# Exploring a minibinder's interface with a PliI lysozyme inhibitor

The starting design is a 75-residue minibinder that sits along a target β-strand, with a helix and a loop on either side. The target is a PliI family inhibitor of I-type lysozyme from Nitrogeniibacter aestuarii.

Target: MFKVLVTTSCAVFLCAQTALADEAERFVGQVALPNGQTVVVAEGDLEARARGSYSVRLYEAAKASDTGALFVSGIVMPRMGTVECVMVSDPDSDGEPEVVVMTRSVGTGGKRSARVFDVLDGRIDPLITVDDLPADADVLDALKARATVRDEVKKRQADRLKK

Starting design: SSEAEERERILFAIARIILGQPDQAVRMRRDPKTGEISISQVDPEDPDGPPAKEYILSEEQIDALIDLYREIRRQ

Modelled complex:
């Protein structure tokens, strides 16, 4: 009797752990904007982990009437790797919010990439990207460096057109 | 989450199927006055450029597409 009970317990434990580990969830995350709107980022359904799509969706703040969040707009992006993180960047209290989506490649080296989105007047636009950074890279620092170069180029072009 | 959020998630999946390309994005916007949804192709490197394709869907067309998607998923 005692040997059977021990054997049964081990078998049940192993089966339960295997069953719980069989499905991986697709990334779904949300962030709140300073104005009360919500941005939801989700990987597309029924896609490979290494390649597919993700959506960035903008919703109005919930009203006191409790009618639920109202969809405003969104964008579906091609995806390389899995979505790892979503964050909001608001460089100052006067700045427009930006949403950063970070992805990580599947397999070789776990490279990191990121895309910045502008959220303005109910519209979401893709902006700056950094791709294939080392697995331990400071993604935000890389994005800042990329944004600085872009702004300097735009300033020079604008100064030339004033002539 | 809510039935409205599920319907919108489904609509985004449909838009990807209809207009998605490996190197293109798909934008969706809701007209707050009519409830119509525009779906358009977007070049992520030039999001202000003219869309290659654009469709405007009424609420009835959206309902029909969502019903079809759910039926296919049940197979």
């Amino acid at each position: 009797m005692f040997k059977v009970l021990v054997t049964t317990s081990c078998a049940v434990f192993l089966c339960a752990q295997t069953a719980l580990a069989d499905e991986a969830e697709r990334f779904v995350g949300q962030v709140a904007l300073p104005n009360g709107q919500t941005v939801v980022v989700a990987e597309g359904d029924l896609e490979a982990r290494a390649r597919g799509s993700y959506s960035v969706r903008l919703y109005e703040a919930a009203k006191a009437s409790d009618t639920g969040a109202l969809f405003v707009s969104g964008i579906v992006m091609p995806r390389m790797g899995t979505v790892e993180c979503v964050m909001v960047s608001d460089p100052d209290s006067d700045g427009e919010p930006e949403v950063v989506v970070m992805t990580r490649s599947v397999g070789t080296g776990g490279k990191r990439s990121a895309r910045v989105f502008d959220v303005l007047d109910g519209r979401i636009d893709p902006l700056i990207t950094v791709d294939d950074l080392p697995a331990d890279a400071d993604v935000l620092d890389a994005l800042k460096a990329r944004a600085t170069v872009r702004d300097e180029v735009k300033k020079r072009q604008a100064d030339r057109l004033k002539k | 989450s809510s039935e409205a959020e599920e319907r919108e998630r489904i609509l985004f999946a449909i838009a990807r199927i209809i207009l998605g390309q490996p190197d293109q994005a798909v934008r969706m916007r809701r007209d707050p006055k009519t409830g119509e949804i525009s779906i358009s192709q977007v070049d992520p490197e030039d999001p202000d450029g003219p869309p290659a394709k654009e469709y405007i869907l009424s609420e009835e067309q959206i309902d029909a597409l969502i019903d079809l998607y759910r039926e296919i998923r049940r197979q």

All structures and outcomes here are computed rather than measured, so they may be mistaken.

The binder's first strand pairs through V26, M28 and R30 with the backbone of target V76, G74 and V72. Its first helix rests F12 on the target's sheet, while R9 and R16 form salt bridges with target D45 and E47. The binder loop spanning 44 to 48 reaches target M77, R115, R123, D125 and P126.

Each mutant is compared with the reference, the best design so far. Substitution positions always refer to the binder.

## 1. Position 16, threonine

The first substitution is R to T at position 16, where the helix's arginine pairs with target E47 and touches S53. Predicted binding is unchanged. Threonine gives up both contacts and rests against target V76, suggesting that the salt bridge is dispensable.

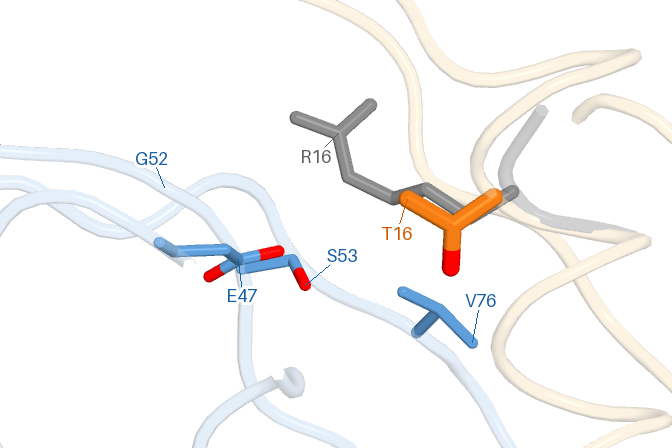
R to T at 16 near target E47, S53 and V76, with the old side chain gray, the new one orange and target residues blue. Throughout, dashed lines are the polar contacts of just the one model drawn; some don't hold up in repeat predictions, and the text doesn't count them.

## 2. Position 45, aspartate

Loop residue E45 forms a salt bridge with target R115. With E to D at position 45, the mutant scores level with the reference. The shorter acid still reaches R115, so either length appears to serve.

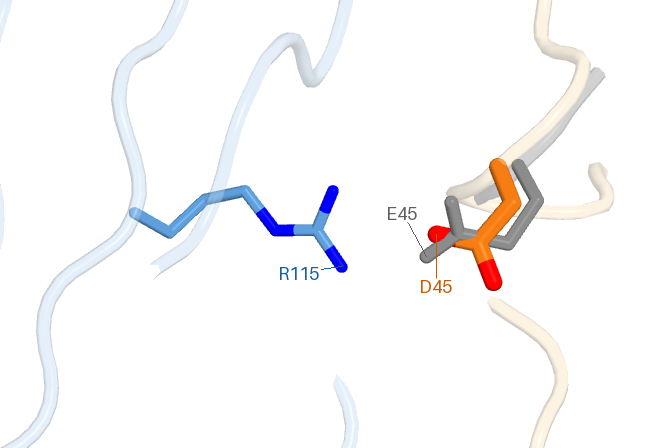
E to D at 45, with target R115.

## 3. Position 16, histidine

R to H at position 16 again replaces the arginine touching target E47 and S53. The calculation has no clear preference. Histidine lies against target S53 and V76, apparently an adequate exchange for the salt bridge.

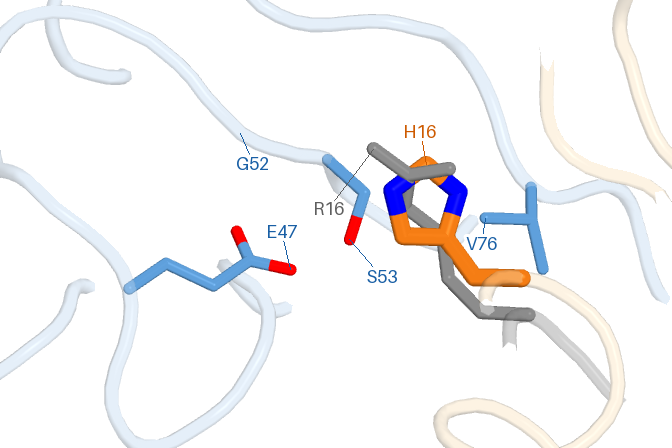
R to H at 16, with target E47, S53 and V76.

## 4. Position 27, glutamine

Strand residue R27 pairs with target D125 but lies near the like-charged R123. R to Q at position 27 leaves predicted binding about the same. Glutamine touches target I75 and hydrogen-bonds to D125 and the I124 backbone. These contacts, with less repulsion, may offset the lost salt bridge.

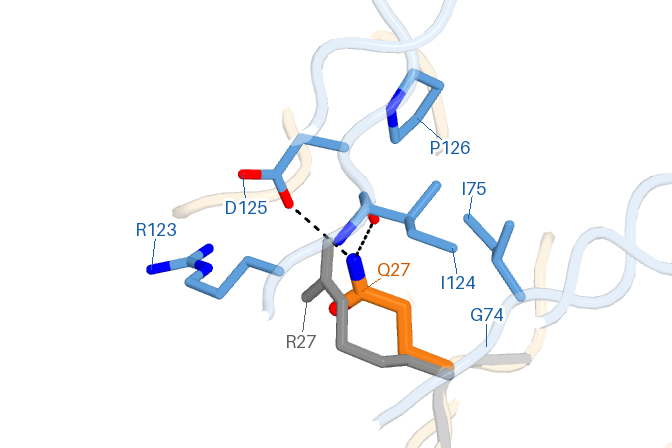
R to Q at 27, with target I75, R123, I124 and D125.

## 5. Position 28, valine

M to V at position 28 alters a strand residue whose backbone bonds to target G74. The modelled interface improves, and this mutant becomes the reference. Valine keeps the backbone pairing and adds contact with target F71. A compact, branched side chain may fit here better than flexible methionine.

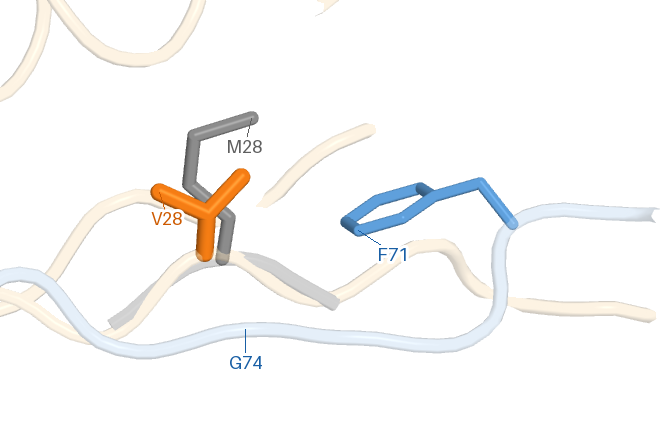
M to V at 28, with target F71 and G74.

## 6. Position 47, leucine

Binder P47 rests on target D125 and P126, with a backbone hydrogen bond to R123. P to L at position 47 is computed to be neutral. Leucine loses that bond but covers the same two residues, so nonpolar packing may be enough.

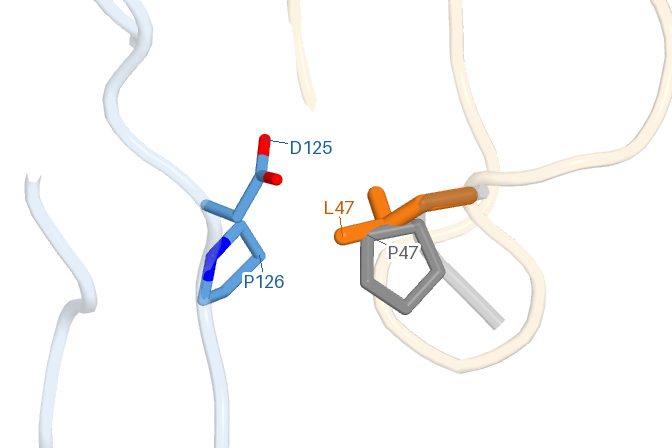
P to L at 47, with target D125 and P126.

## 7. Position 47, glutamate

P to E at position 47 puts an acid where proline meets target R123, D125 and P126. Predicted binding is sharply reduced. Only the backbone bond to R123 survives, and binder P44 and E45 lose their contacts with target M77 and R115. Repulsion from D125 plausibly dislodges the loop.

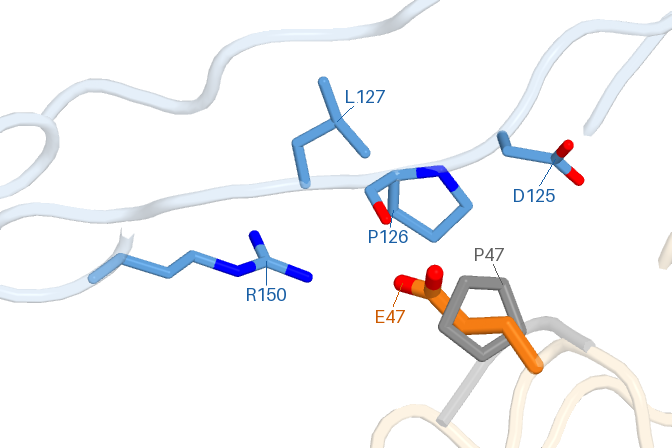
P to E at 47, with target D125, P126, L127 and R150.

## 8. Position 22, valine

Loop residue P22 only grazes target P78. The substitution P to V at position 22 is disfavored by the calculation. Valine is just as peripheral, so contacts do not explain the loss; proline may help shape the turn before the binder's pairing strand.

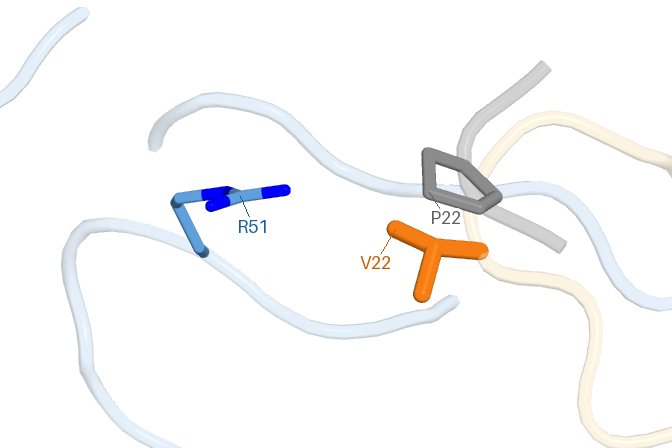
P to V at 22, with target R51.

## 9. Position 27, histidine

R to H at position 27 replaces the arginine between target R123 and D125. The modelled interface holds steady. Like glutamine, histidine touches target I75 and hydrogen-bonds to D125 and the I124 backbone, suggesting that a full positive charge is unnecessary.

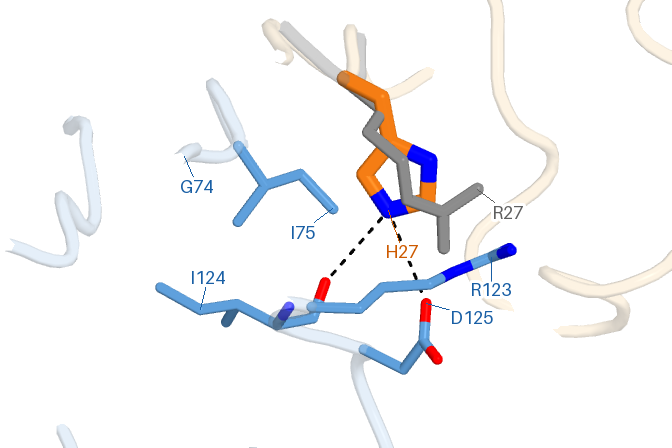
R to H at 27, with target I75, R123, I124 and D125.

## 10. Position 21, asparagine

Q to N at position 21 shortens a loop residue that brushes target P78. This mutant scores below the reference. Asparagine makes no lasting target contact, but so little is lost that the cause is unclear.

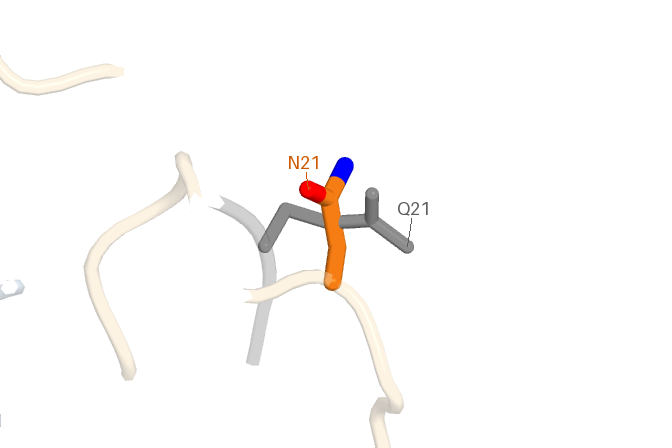
Q to N at 21, with no target residue near enough to draw.

## 11. Position 28, leucine

The reference's V28 touches target F71 and pairs with the G74 backbone. After V to L at position 28, predicted binding is essentially unchanged. Leucine keeps the pairing but leaves F71, which binder I37 now touches. Valine's own contact with that ring therefore seems replaceable.

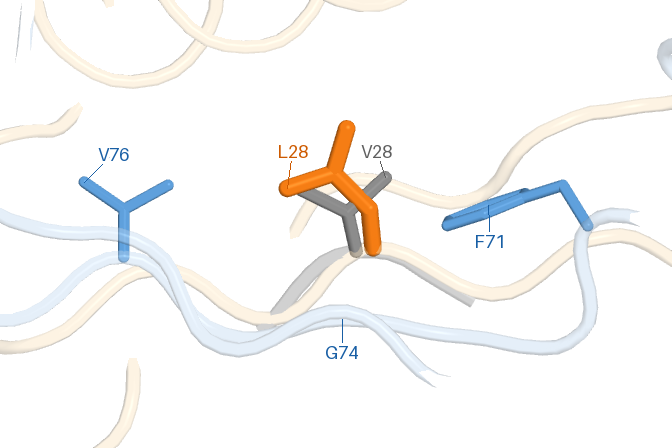
V to L at 28, with target F71, G74 and V76.

## 12. Position 44, asparagine

Binder P44 nestles against target M77 and P126. With P to N at position 44, the modelled interface deteriorates. Asparagine finds no stable partner, binder E45 loses target R115, and binder P47 slips off P126. Proline probably supplies both nonpolar surface and loop rigidity.

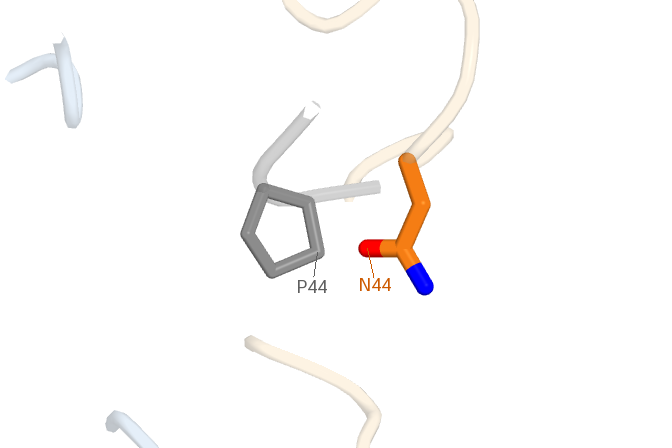
P to N at 44, with the old binder laid onto the new pose and no target residue near enough to draw.

## 13. Position 12, histidine

F to H at position 12 changes the helix's ring lying on target S55, R57, F71, G74 and V76. The calculation favors this mutant, making it the reference. Histidine touches the same residues, while binder E8 loses a hydrogen bond to target Y59. Contacts do not explain the gain, though a polar ring may suit a patch containing serine and arginine.

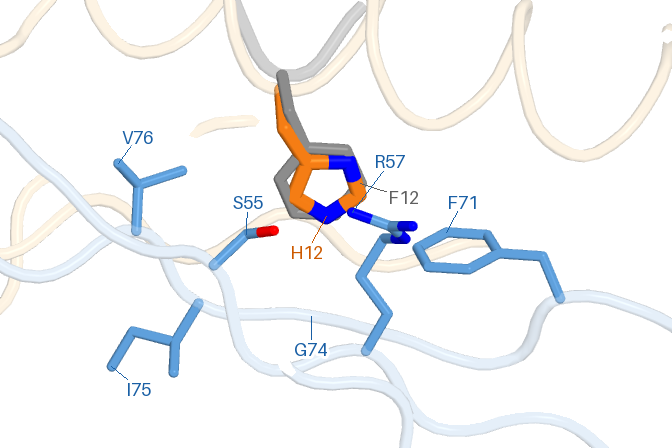
F to H at 12, with target S55, R57, F71, G74 and V76.

## 14. Position 28, alanine

V to A at position 28 trims the strand residue touching target F71 and G74. This is computed to be strongly unfavorable. Alanine keeps both contacts, but binder H12 loses target R57 and F71, and binder E8 moves from F71 to R57. Since valine and leucine both serve, some bulk here may be needed to position the helix.

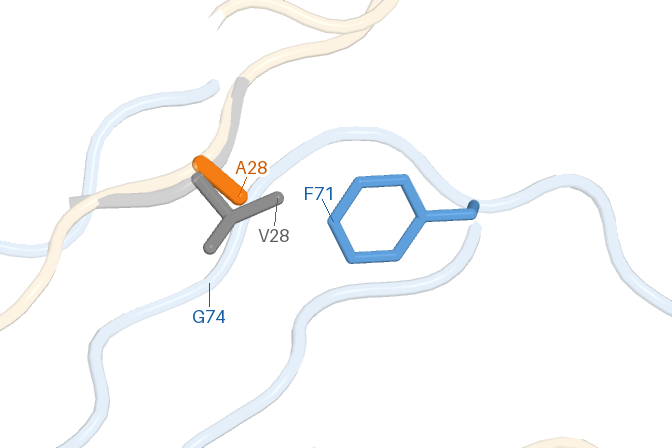
V to A at 28, with target F71 and G74.

## 15. Position 13, asparagine

Helix residue A13 has no consistent contact with the target. With A to N at position 13, predicted binding is improved, and the mutant becomes the reference. Asparagine hydrogen-bonds to both the side chain and backbone of target D45. Binder R16 and the second helix's Y69 and R73 also gain contacts with D45, and this polar network likely accounts for the gain.

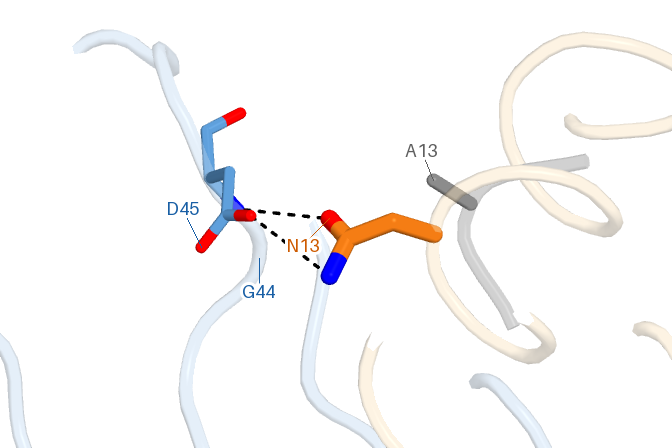
A to N at 13, with target G44 and D45.

## 16. Position 16, lysine

Binder R16 now bonds to target E47, S53 and the D45 backbone. R to K at position 16 scores about the same as the reference. Lysine retains the E47 salt bridge and D45 bond and touches target S53 and V76, consistent with this position's earlier tolerance.

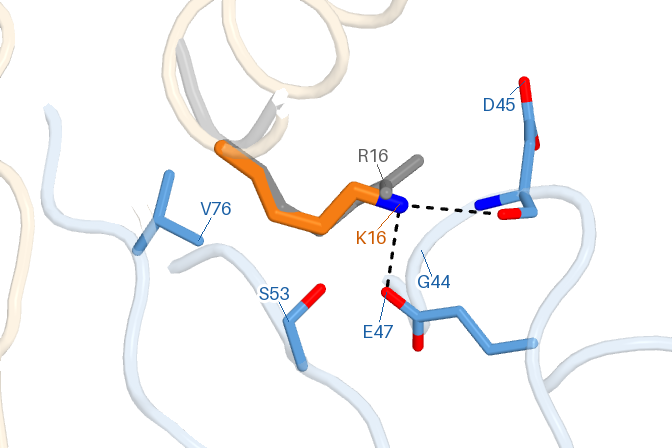
R to K at 16, with target D45, E47, S53 and V76.

## 17. Position 29, histidine

R to H at position 29 changes a strand residue that skims target S73. Predicted binding holds level. Histidine only brushes target V72 and S73, so this side chain probably contributes little.

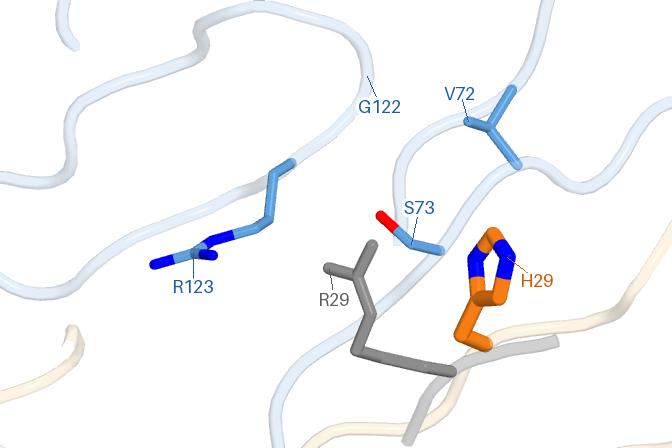
R to H at 29, with target V72, S73 and R123.

## 18. Position 24, asparagine

Q24, just before the binder's pairing strand, lightly touches target V76 and P78. Q to N at position 24 scores far below the reference. The calculation cannot place this mutant reliably, so its contacts cannot be read. An altered turn is possible, but the cause remains unknown.

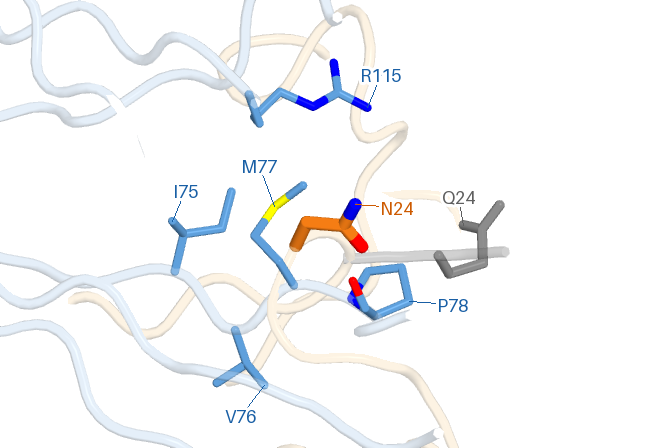
Q to N at 24, laid onto the earlier design's pose, with target V76, M77 and P78.

## 19. Position 29, leucine

R to L at position 29 makes the residue skimming target S73 nonpolar. The modelled interface neither improves nor deteriorates appreciably. Leucine stays at the fringe of target S73 and R123, again suggesting a permissive position.

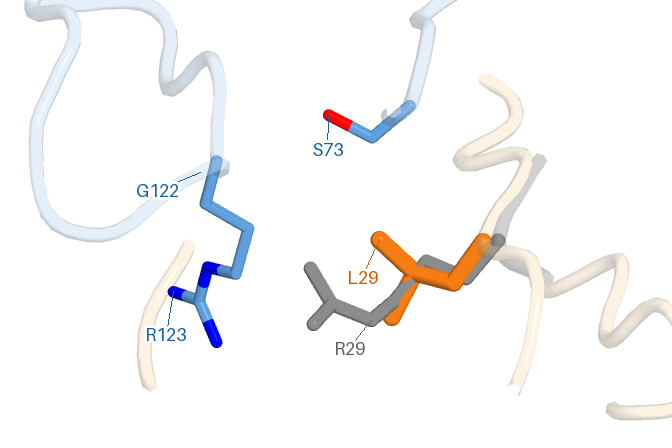
R to L at 29, with target S73 and R123.

## The resulting design

The best design carries M to V at position 28, F to H at position 12 and A to N at position 13. It scores far above the start, and its interface is predicted with confidence.

Final design: SSEAEERERILHNIARIILGQPDQAVRVRRDPKTGEISISQVDPEDPDGPPAKEYILSEEQIDALIDLYREIRRQ

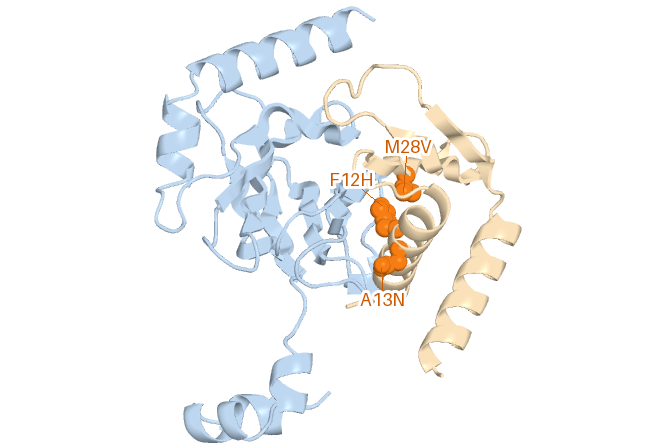
The final complex, with the target pale blue, the binder pale orange and side chains that differ from the start as orange spheres.

## What this target wants

The predictions favor a binder strand paired with target G74 and V76, with a medium, branched nonpolar side chain at 28: valine or leucine, but not alanine. On the helix, they prefer histidine to phenylalanine at 12, over the patch around target R57 and F71, and asparagine at 13 to hydrogen-bond with target D45.

In the binder loop, they favor proline at 44 against target M77, and proline or leucine at 47 against D125 and P126. Either acid serves at 45, opposite target R115. Binder positions 16, 27 and 29 tolerate every replacement tried.

The calculations argue against glutamate at 47 and asparagine at 44. They also favor keeping binder Q21, P22 and Q24: these hardly touch the target, yet each substitution tried there reduces predicted binding.